The target was a DUF3828 domain-containing protein from Sphingomonas.

Target sequence: MILFLLAAAAAQPAAETPRAFMQHLYASYRVRDYSPFDHPDRVFAPRLAAALAEDSKLANGEVGYLDGDPVCQCQDTAGMRATVVKVSQRDARNAVVEVSIGFTGDKPRKARFSLERGGSEWRIADVSSADEPSLLRAVEESNRKQRRKH

Starting minibinder sequence: MRDIYVFIQPGLPGSDRKYAVKIRDLKTGATASIAIYKDGKVELRVNEEDGLSKEEIREILEEAYEVLLKSRERNPSRRIDEALKAVAEILKEL

Here is the predicted structure of the unmutated complex.
Amino acid sequence: MILFLLAAAAAQPAAETPRAFMQHLYASYRVRDYSPFDHPDRVFAPRLAAALAEDSKLANGEVGYLDGDPVCQCQDTAGMRATVVKVSQRDARNAVVEVSIGFTGDKPRKARFSLERGGSEWRIADVSSADEPSLLRAVEESNRKQRRKH
Amino acid sequence: MRDIYVFIQPGLPGSDRKYAVKIRDLKTGATASIAIYKDGKVELRVNEEDGLSKEEIREILEEAYEVLLKSRERNPSRRIDEALKAVAEILKEL
Repeated sequence: MILFLLAAAAAQPAAETPRAFMQHLYASYRVRDYSPFDHPDRVFAPRLAAALAEDSKLANGEVGYLDGDPVCQCQDTAGMRATVVKVSQRDARNAVVEVSIGFTGDKPRKARFSLERGGSEWRIADVSSADEPSLLRAVEESNRKQRRKH
Repeated sequence: MRDIYVFIQPGLPGSDRKYAVKIRDLKTGATASIAIYKDGKVELRVNEEDGLSKEEIREILEEAYEVLLKSRERNPSRRIDEALKAVAEILKEL
């Protein structure tokens, strides 16, 4: 029995790196009509995905907390170029990726993405930007306030 | 002239809402939104605390329409086409 367990480990594909995850995510913007909100479970870690989903439900068609795409730090993706400028992997399951996000004719924007791995795949657990130290905390706080209004 | 920000957010998987066209006037912070449903219905939503008159809403939507036209020119997409149609439909009813 023990020998069979040792033999079974050989065929796993190589894990995607934090850098590669972010690069592939930005490459998706070349596809017409792409949004990270089309399949949030492929982009966001469970807690952040749940917080963003609740924001959308509580907003009920209004402008809730989220008024832009936190991955591109934008509303309009035309001319967007994203460059990974720093990767700090804390352990096998946790990394931080800093990205410079440029748009034609505009100043670049910086964002830091806290990534977690819940199996073989990285997901965005939180986003930090110049005016928002934690997207997760901000959205969860907004959701708590909106629930109390009902 | 207003400084208008437009974000088109897809509805959650399984939702009857197809898109939310989220509009912000960056100078005042005032917001408007158009919900586009999978059955084709569109609804205007505004934050009542902003105290916008009907004429102010019309101005915001007209500028949002121009922003969307420029965005479509740079990056054509189905969601921009649907947002343009929804804004135009709401403007007819104002």

All structures and binding effects described here came from computation, not measurement.

The first mutant, P10L with A20K and V46I, was a large predicted loss for binding against the starting design, the initial baseline. Binder P10, on strand 1, had rested against target S35 and F37, while A20 on strand 2 and V46 in a loop only grazed target G61 and E62, respectively. The mutant could not be placed reliably on the target, and no single substitution could be blamed.

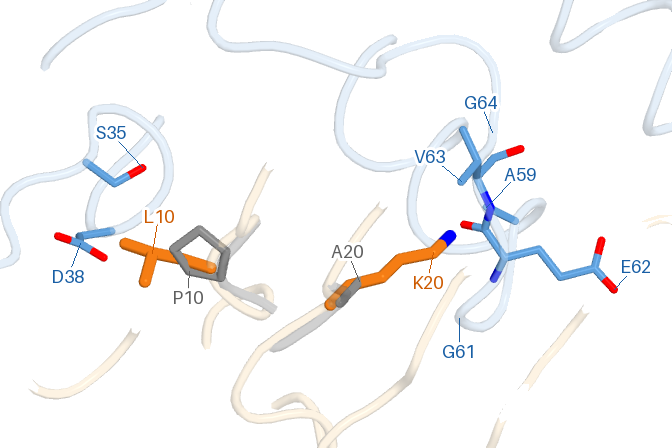
P10L and A20K laid onto the baseline pose near target S35, D38 and G61, with old side chains gray, new ones orange and target residues blue. Throughout, dashed lines are the polar contacts of just the one model drawn; the text goes by what most predictions agree on, which may be fewer bonds.

Following P13R, R45H and R79F, the binder was predicted to bind much more weakly, with no dependable pose. Its loop residue P13 had lain against target P40, and R45 on strand 4 had hydrogen-bonded to the backbone of target N60. On helix 2, R79 had hydrogen-bonded to target D33 and Y34 and formed a salt bridge with D38. Phenylalanine cannot form that bridge, though its share of the loss was unclear.

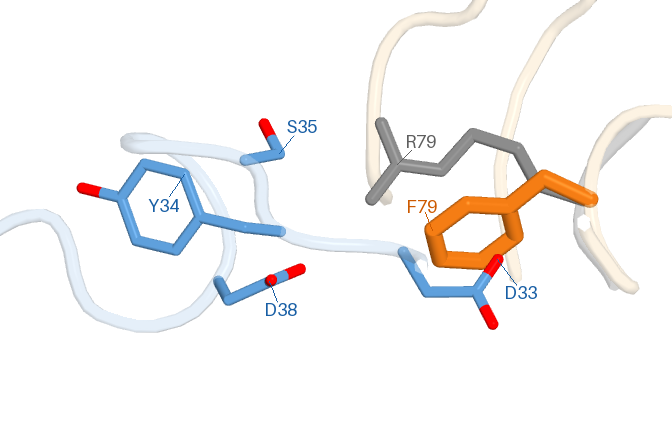
R79F laid onto the baseline pose beside target D33, Y34, S35 and D38.

With V6Q, F7K and S77R, affinity was expected to fall steeply, and no convincing complex emerged. Binder V6 and S77 had been marginal to the interface, but F7 on strand 1 had nestled among target F37, D67, G68, D69 and Q75. Lysine might seem suited to those aspartates, yet it gives up the broad ring that probably fitted this surface.

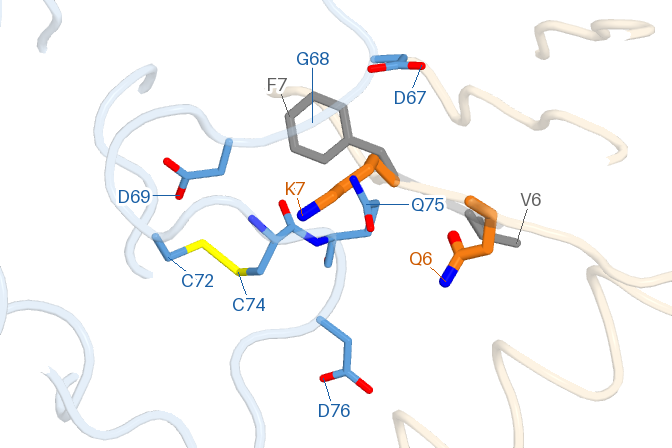
F7K and V6Q laid onto the baseline pose near target D67, G68, D69 and Q75.

F7Y and P13F, placed in the baseline, shifted predicted binding very unfavorably and left the pose uncertain. Tyrosine adds only a hydroxyl, but that group may have lacked room or a partner where binder F7 met target F37 and the D67–D69 loop. The bulky replacement for binder P13, beside target P40, could also have been responsible.

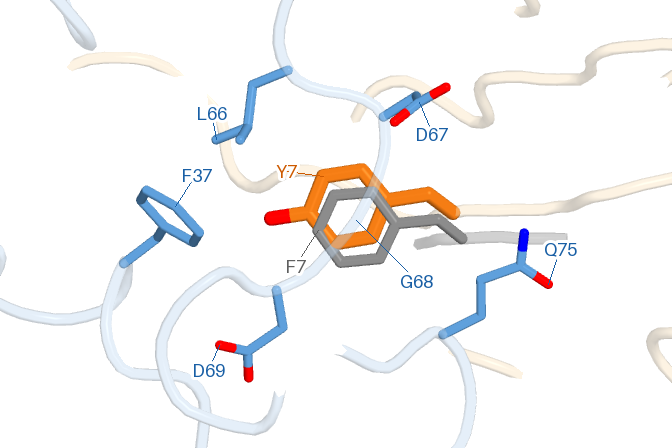
F7Y among target F37, L66, D67, G68, D69 and Q75.

Y5F, A32H and R45K together seemed highly unfavorable to modelled binding. Binder Y5 on strand 1 had leaned on target Q75, A32 on strand 3 had just reached target V63, and R45 had run along target N60, G61 and E62. Histidine was the greatest increase in bulk and may have crowded its surroundings, but without a trustworthy pose that remained a guess.

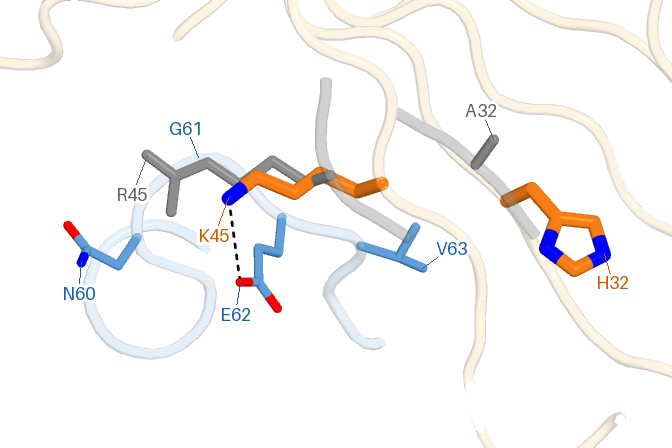
R45K and A32H beside target N60, G61, E62 and V63.

In the prediction, L12M and P13G rendered the binder far less sticky toward the target, with no clear binding position. In this binder loop, L12 had covered A53, S56 and K57 on a target helix, and P13 had met target P40. Both replacements are more flexible, so the pair may have loosened a well-shaped patch.

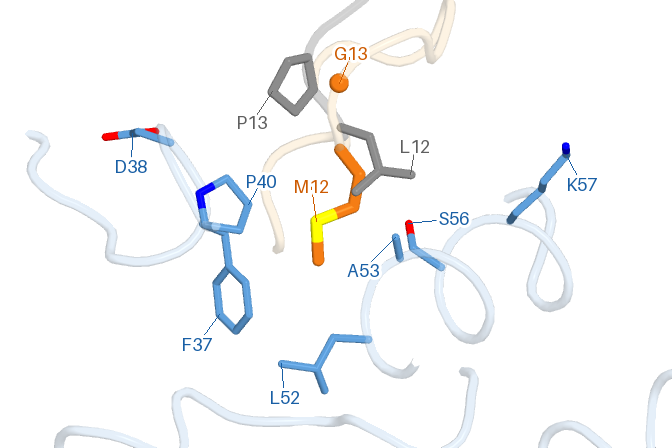
L12M and P13G near target P40, A53, S56 and K57.

The combination of Q9H, R17K and R78S was a predicted loss for binding. On strand 1, H9 lay against target F37 as Q9 had. On helix 2, S78 kept the backbone hydrogen bond to target D33 and bonded to it through the side chain too. However, loop residue K17 lost arginine's hydrogen bond to target S56 and only skimmed N60 and G61, while binder L12 also left S56. The losses there plausibly outweighed the new bond.

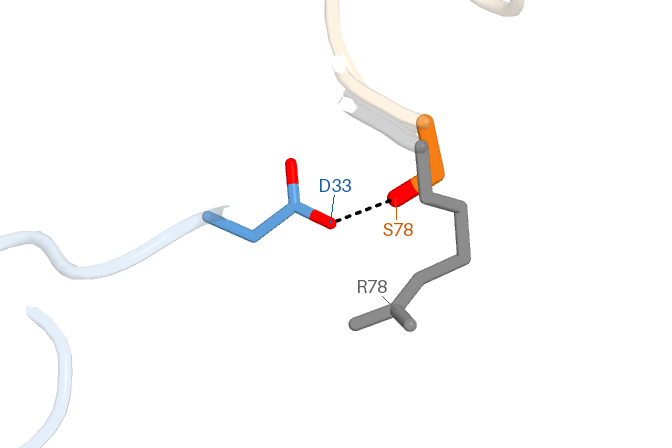
R78S beside target D33.

Following Y5L, F7V and R24E, the binder was expected to hold the target far more weakly, and its placement was unresolved. The aromatic rings against target Q75 were gone, and R24 on strand 2, formerly salt-bridged to target D67, had its charge reversed. Poorer packing and repulsion were both reasonable explanations, but they could not be separated.

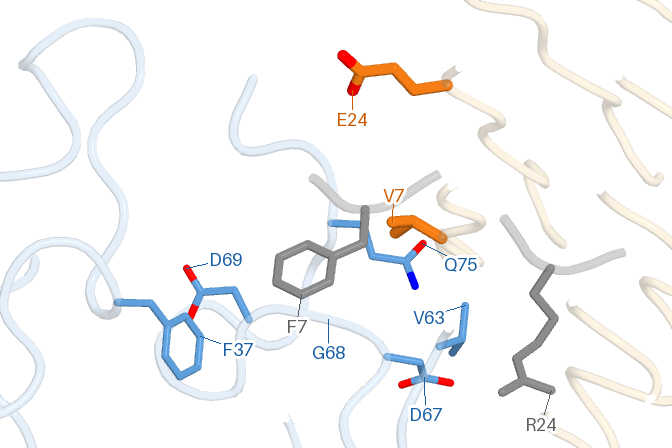
F7V and R24E near target F37, V63, D67 and Q75.

With Q9H and P10W, computed affinity dropped sharply and no reliable complex was found. Both binder positions had touched target F37. Since H9 had kept that contact in an earlier mutant, suspicion fell on tryptophan. As with P10L, a larger side chain replaced a compact ring that also restrains the backbone, although neither proline substitution was tested alone.

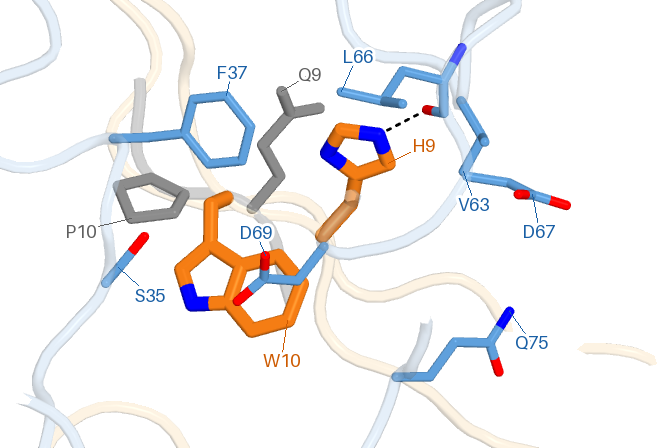
P10W and Q9H near target S35, F37 and L66.

R45K alone, placed in the baseline, shifted predicted binding very favorably. Like arginine, lysine hydrogen-bonded to the backbone of target N60 and lay along G61 and E62, and binder A20 now settled against target G61. The slimmer cation may have let this target loop sit closer, though the contacts changed little for so large a gain. This mutant became the baseline, and it suggested that Y5F, A32H or their combination with K45 had caused the earlier loss.

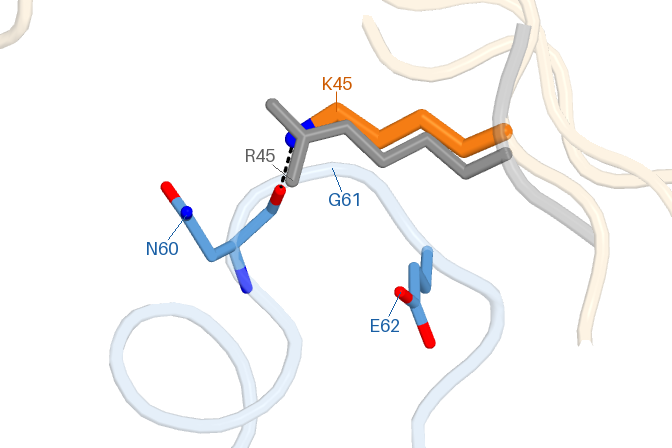
R45K alongside target N60, G61 and E62.

Added to the new baseline, S33H, R79A and D81Q appeared strongly unfavorable to predicted binding, leaving no credible pose. Binder S33 on strand 3 had hydrogen-bonded to the backbone of target G61 and touched E62, where histidine might not fit. Alanine removed the side chain of binder R79 from the region around target D33, while binder D81 had only brushed target R32. The first two were the likelier causes.

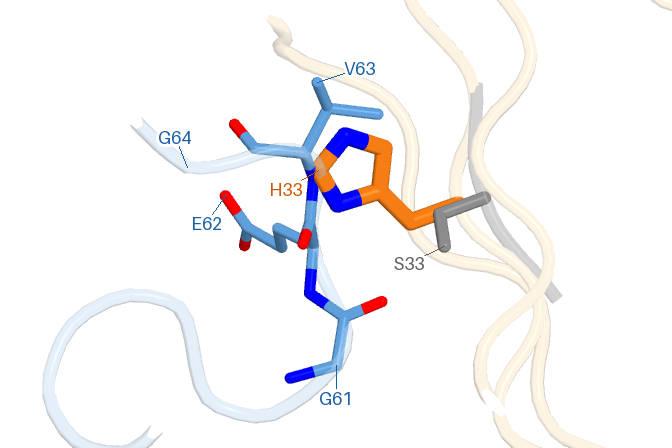
S33H laid onto the baseline pose beside target G61, E62, V63 and G64.

A20K rendered the binder less sticky toward the target in the model. The lysine stayed against target G61 and gained a hydrogen bond to the E62 backbone, and binder Y5 and K22 made new contacts with target D67 and V63, respectively. But binder L12 came away from target S56 and K57, and binder R17 from target G61. Accommodating a long side chain on strand 2 apparently cost the neighboring binder loop its grip.

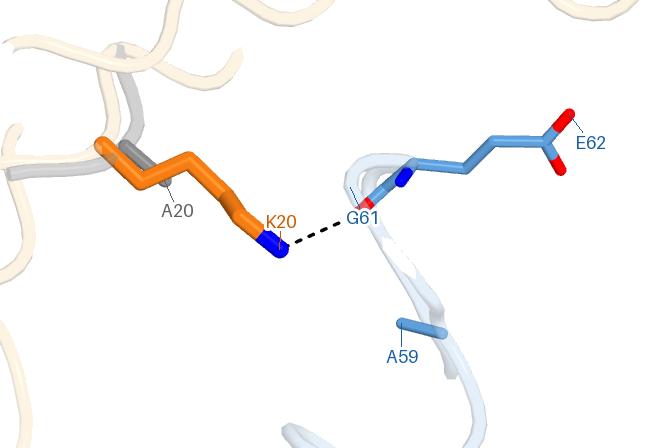
A20K near target A59, G61 and E62.

Y5R with A32V was a predicted gain for binding, and both substitutions joined the baseline. The contacts did not explain it: binder R5 touched target Q75 more lightly than tyrosine had, and V32, like alanine, scarcely reached target V63. Arginine may have complemented the acidic surface nearby, and valine generally suits a strand, but neither could be credited alone.

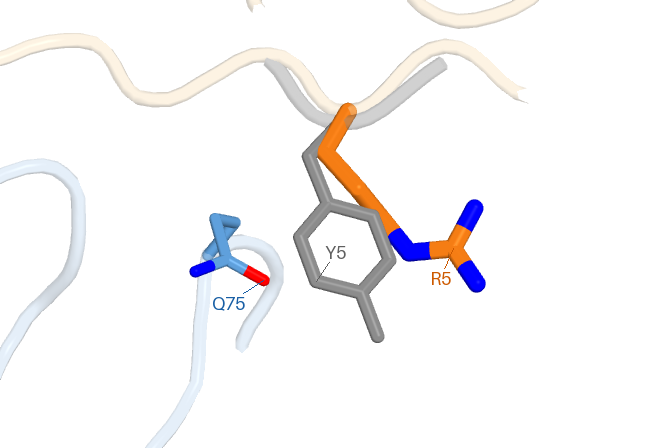
Y5R beside target Q75.

Following K22A and L26R, the binder was predicted to bind about as strongly as before, so the baseline stood. On strand 2, A22 still met target V63 but lost lysine's hydrogen bond to the backbone of target L66. Binder loop position 26 made no lasting contact with either side chain. Binder R24 gained packing against target D67, while Q9 and K45 lost theirs against target F37 and N60. The bond to L66 seemed dispensable, unless L26R masked its loss.

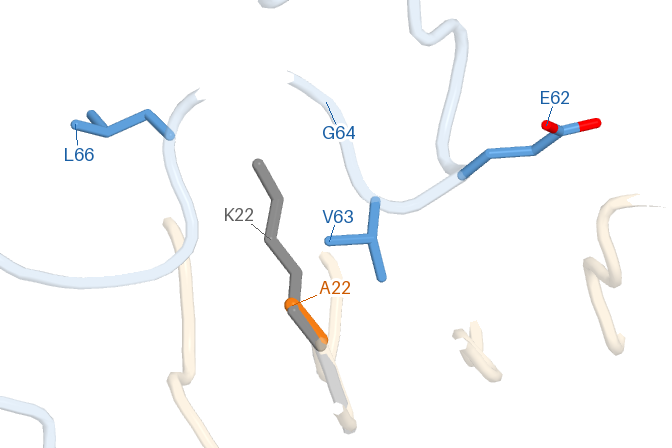
K22A near target E62, V63, G64 and L66.

With L26R, N47P and E49K, affinity was expected to increase, and all three were carried into the baseline. These binder loop positions had made no persistent target contact, and afterward only P47 grazed target E62, so direct contacts offered little explanation. Added positive charge may have favored the acidic site from a distance, or proline may have steadied the loop following binder K45.

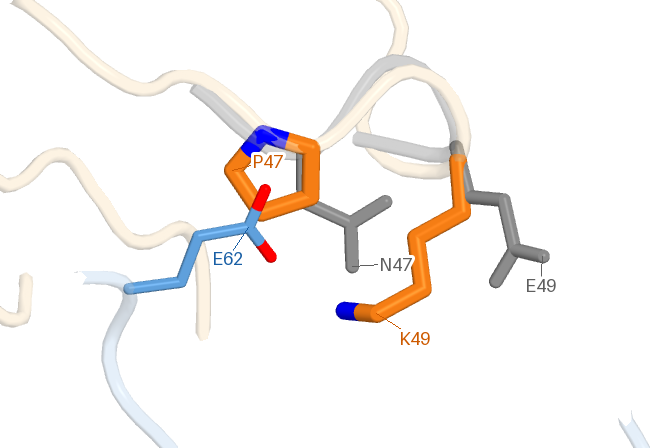
N47P and E49K with target E62.

R17Y, K45S and N75T, introduced into that baseline, moved predicted binding far in the unfavorable direction. Binder Y17 still hydrogen-bonded to target S56 and lay against N60 and G61. S45 hydrogen-bonded to target E62 but gave up lysine's hold on N60 and G61. In the loop after helix 1, T75 lost asparagine's hydrogen bond to target T77 and hardly reached A78. Binder L12 also left target K57, and R79 lost the bond from its backbone to target D33, suggesting that the interface had loosened broadly.

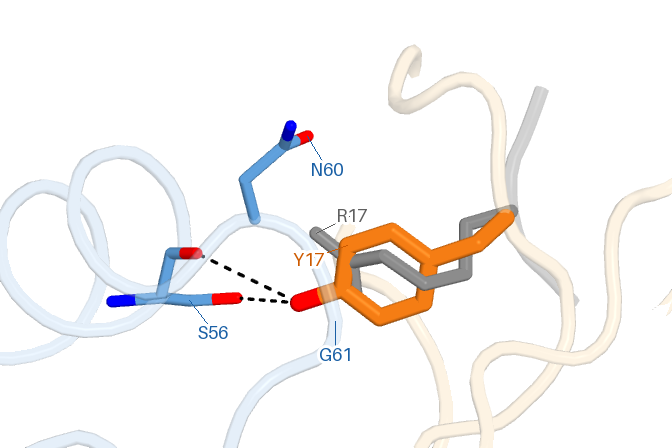
R17Y beside target S56, N60 and G61.

P13E and A35P seemed inconsequential for predicted binding and were not kept. Binder E13 lost proline's contact with target P40, while P35 on strand 3 sat more firmly against target G61 than alanine had. Binder R17 and S77 gained hydrogen bonds to target N60 and D33, respectively, but K45 lost packing against target N60 and G61. These changes may have cancelled. Binder P13 was evidently replaceable here, which cautioned against blaming the earlier losses simply on its removal.

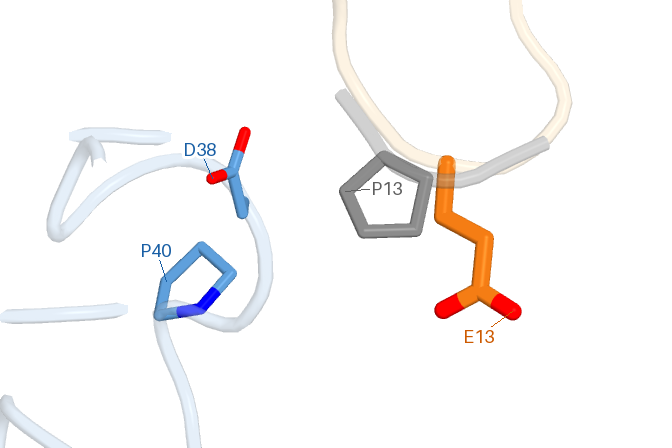
P13E with target D38 and P40.

The best design overall carried Y5R, L26R, A32V, R45K, N47P and E49K. Its interface was modelled with confidence, and it was predicted to bind far better than the starting design.

Final sequence: MRDIRVFIQPGLPGSDRKYAVKIRDRKTGATVSIAIYKDGKVELKVPEKDGLSKEEIREILEEAYEVLLKSRERNPSRRIDEALKAVAEILKEL

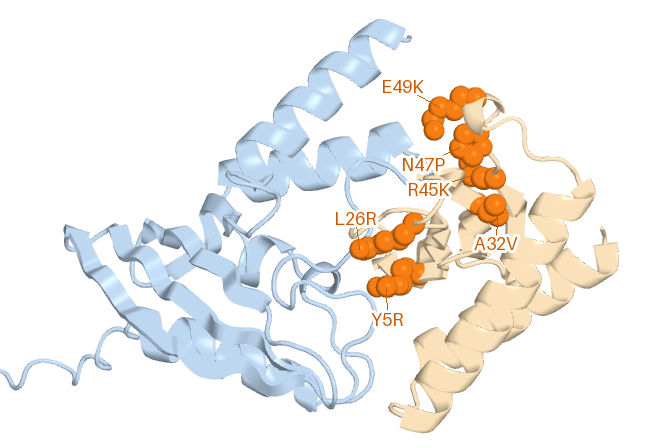
The final complex, with the target pale blue, the binder pale orange and side chains that differ from the start as orange spheres.

Against this acidic, loop-rich site, the predictions favored a binder with closely fitting side chains and added positive charge. The clearest preference was for lysine over arginine at binder position 45, along target N60–E62, and for alanine over lysine at position 20, against target G61. The favored packing came from binder F7 between target F37 and the D67–D69 loop, a compact P10 on target S35 and F37, and a hydrophobic L12 on the target helix at A53–K57. Around these lay polar pairings of binder R17 with target S56, R24 with target D67, a small S33 with target G61, S71 and R74 with target D76, N75 with target T77, and R78 and R79 with target D33. Support for these came from modelled contacts and combined substitutions, so their individual importance was less certain.

The predictions disfavored mutants that replaced binder F7, enlarged P10, A20 or S33, reversed the charge of R24 or removed R79, and new hydrogen bonds did not compensate when L12 lost contact with the target helix. They favored keeping those positions intact while placing basic residues at the margins, at binder positions 5, 26 and 49, together with valine at 32 and proline at 47.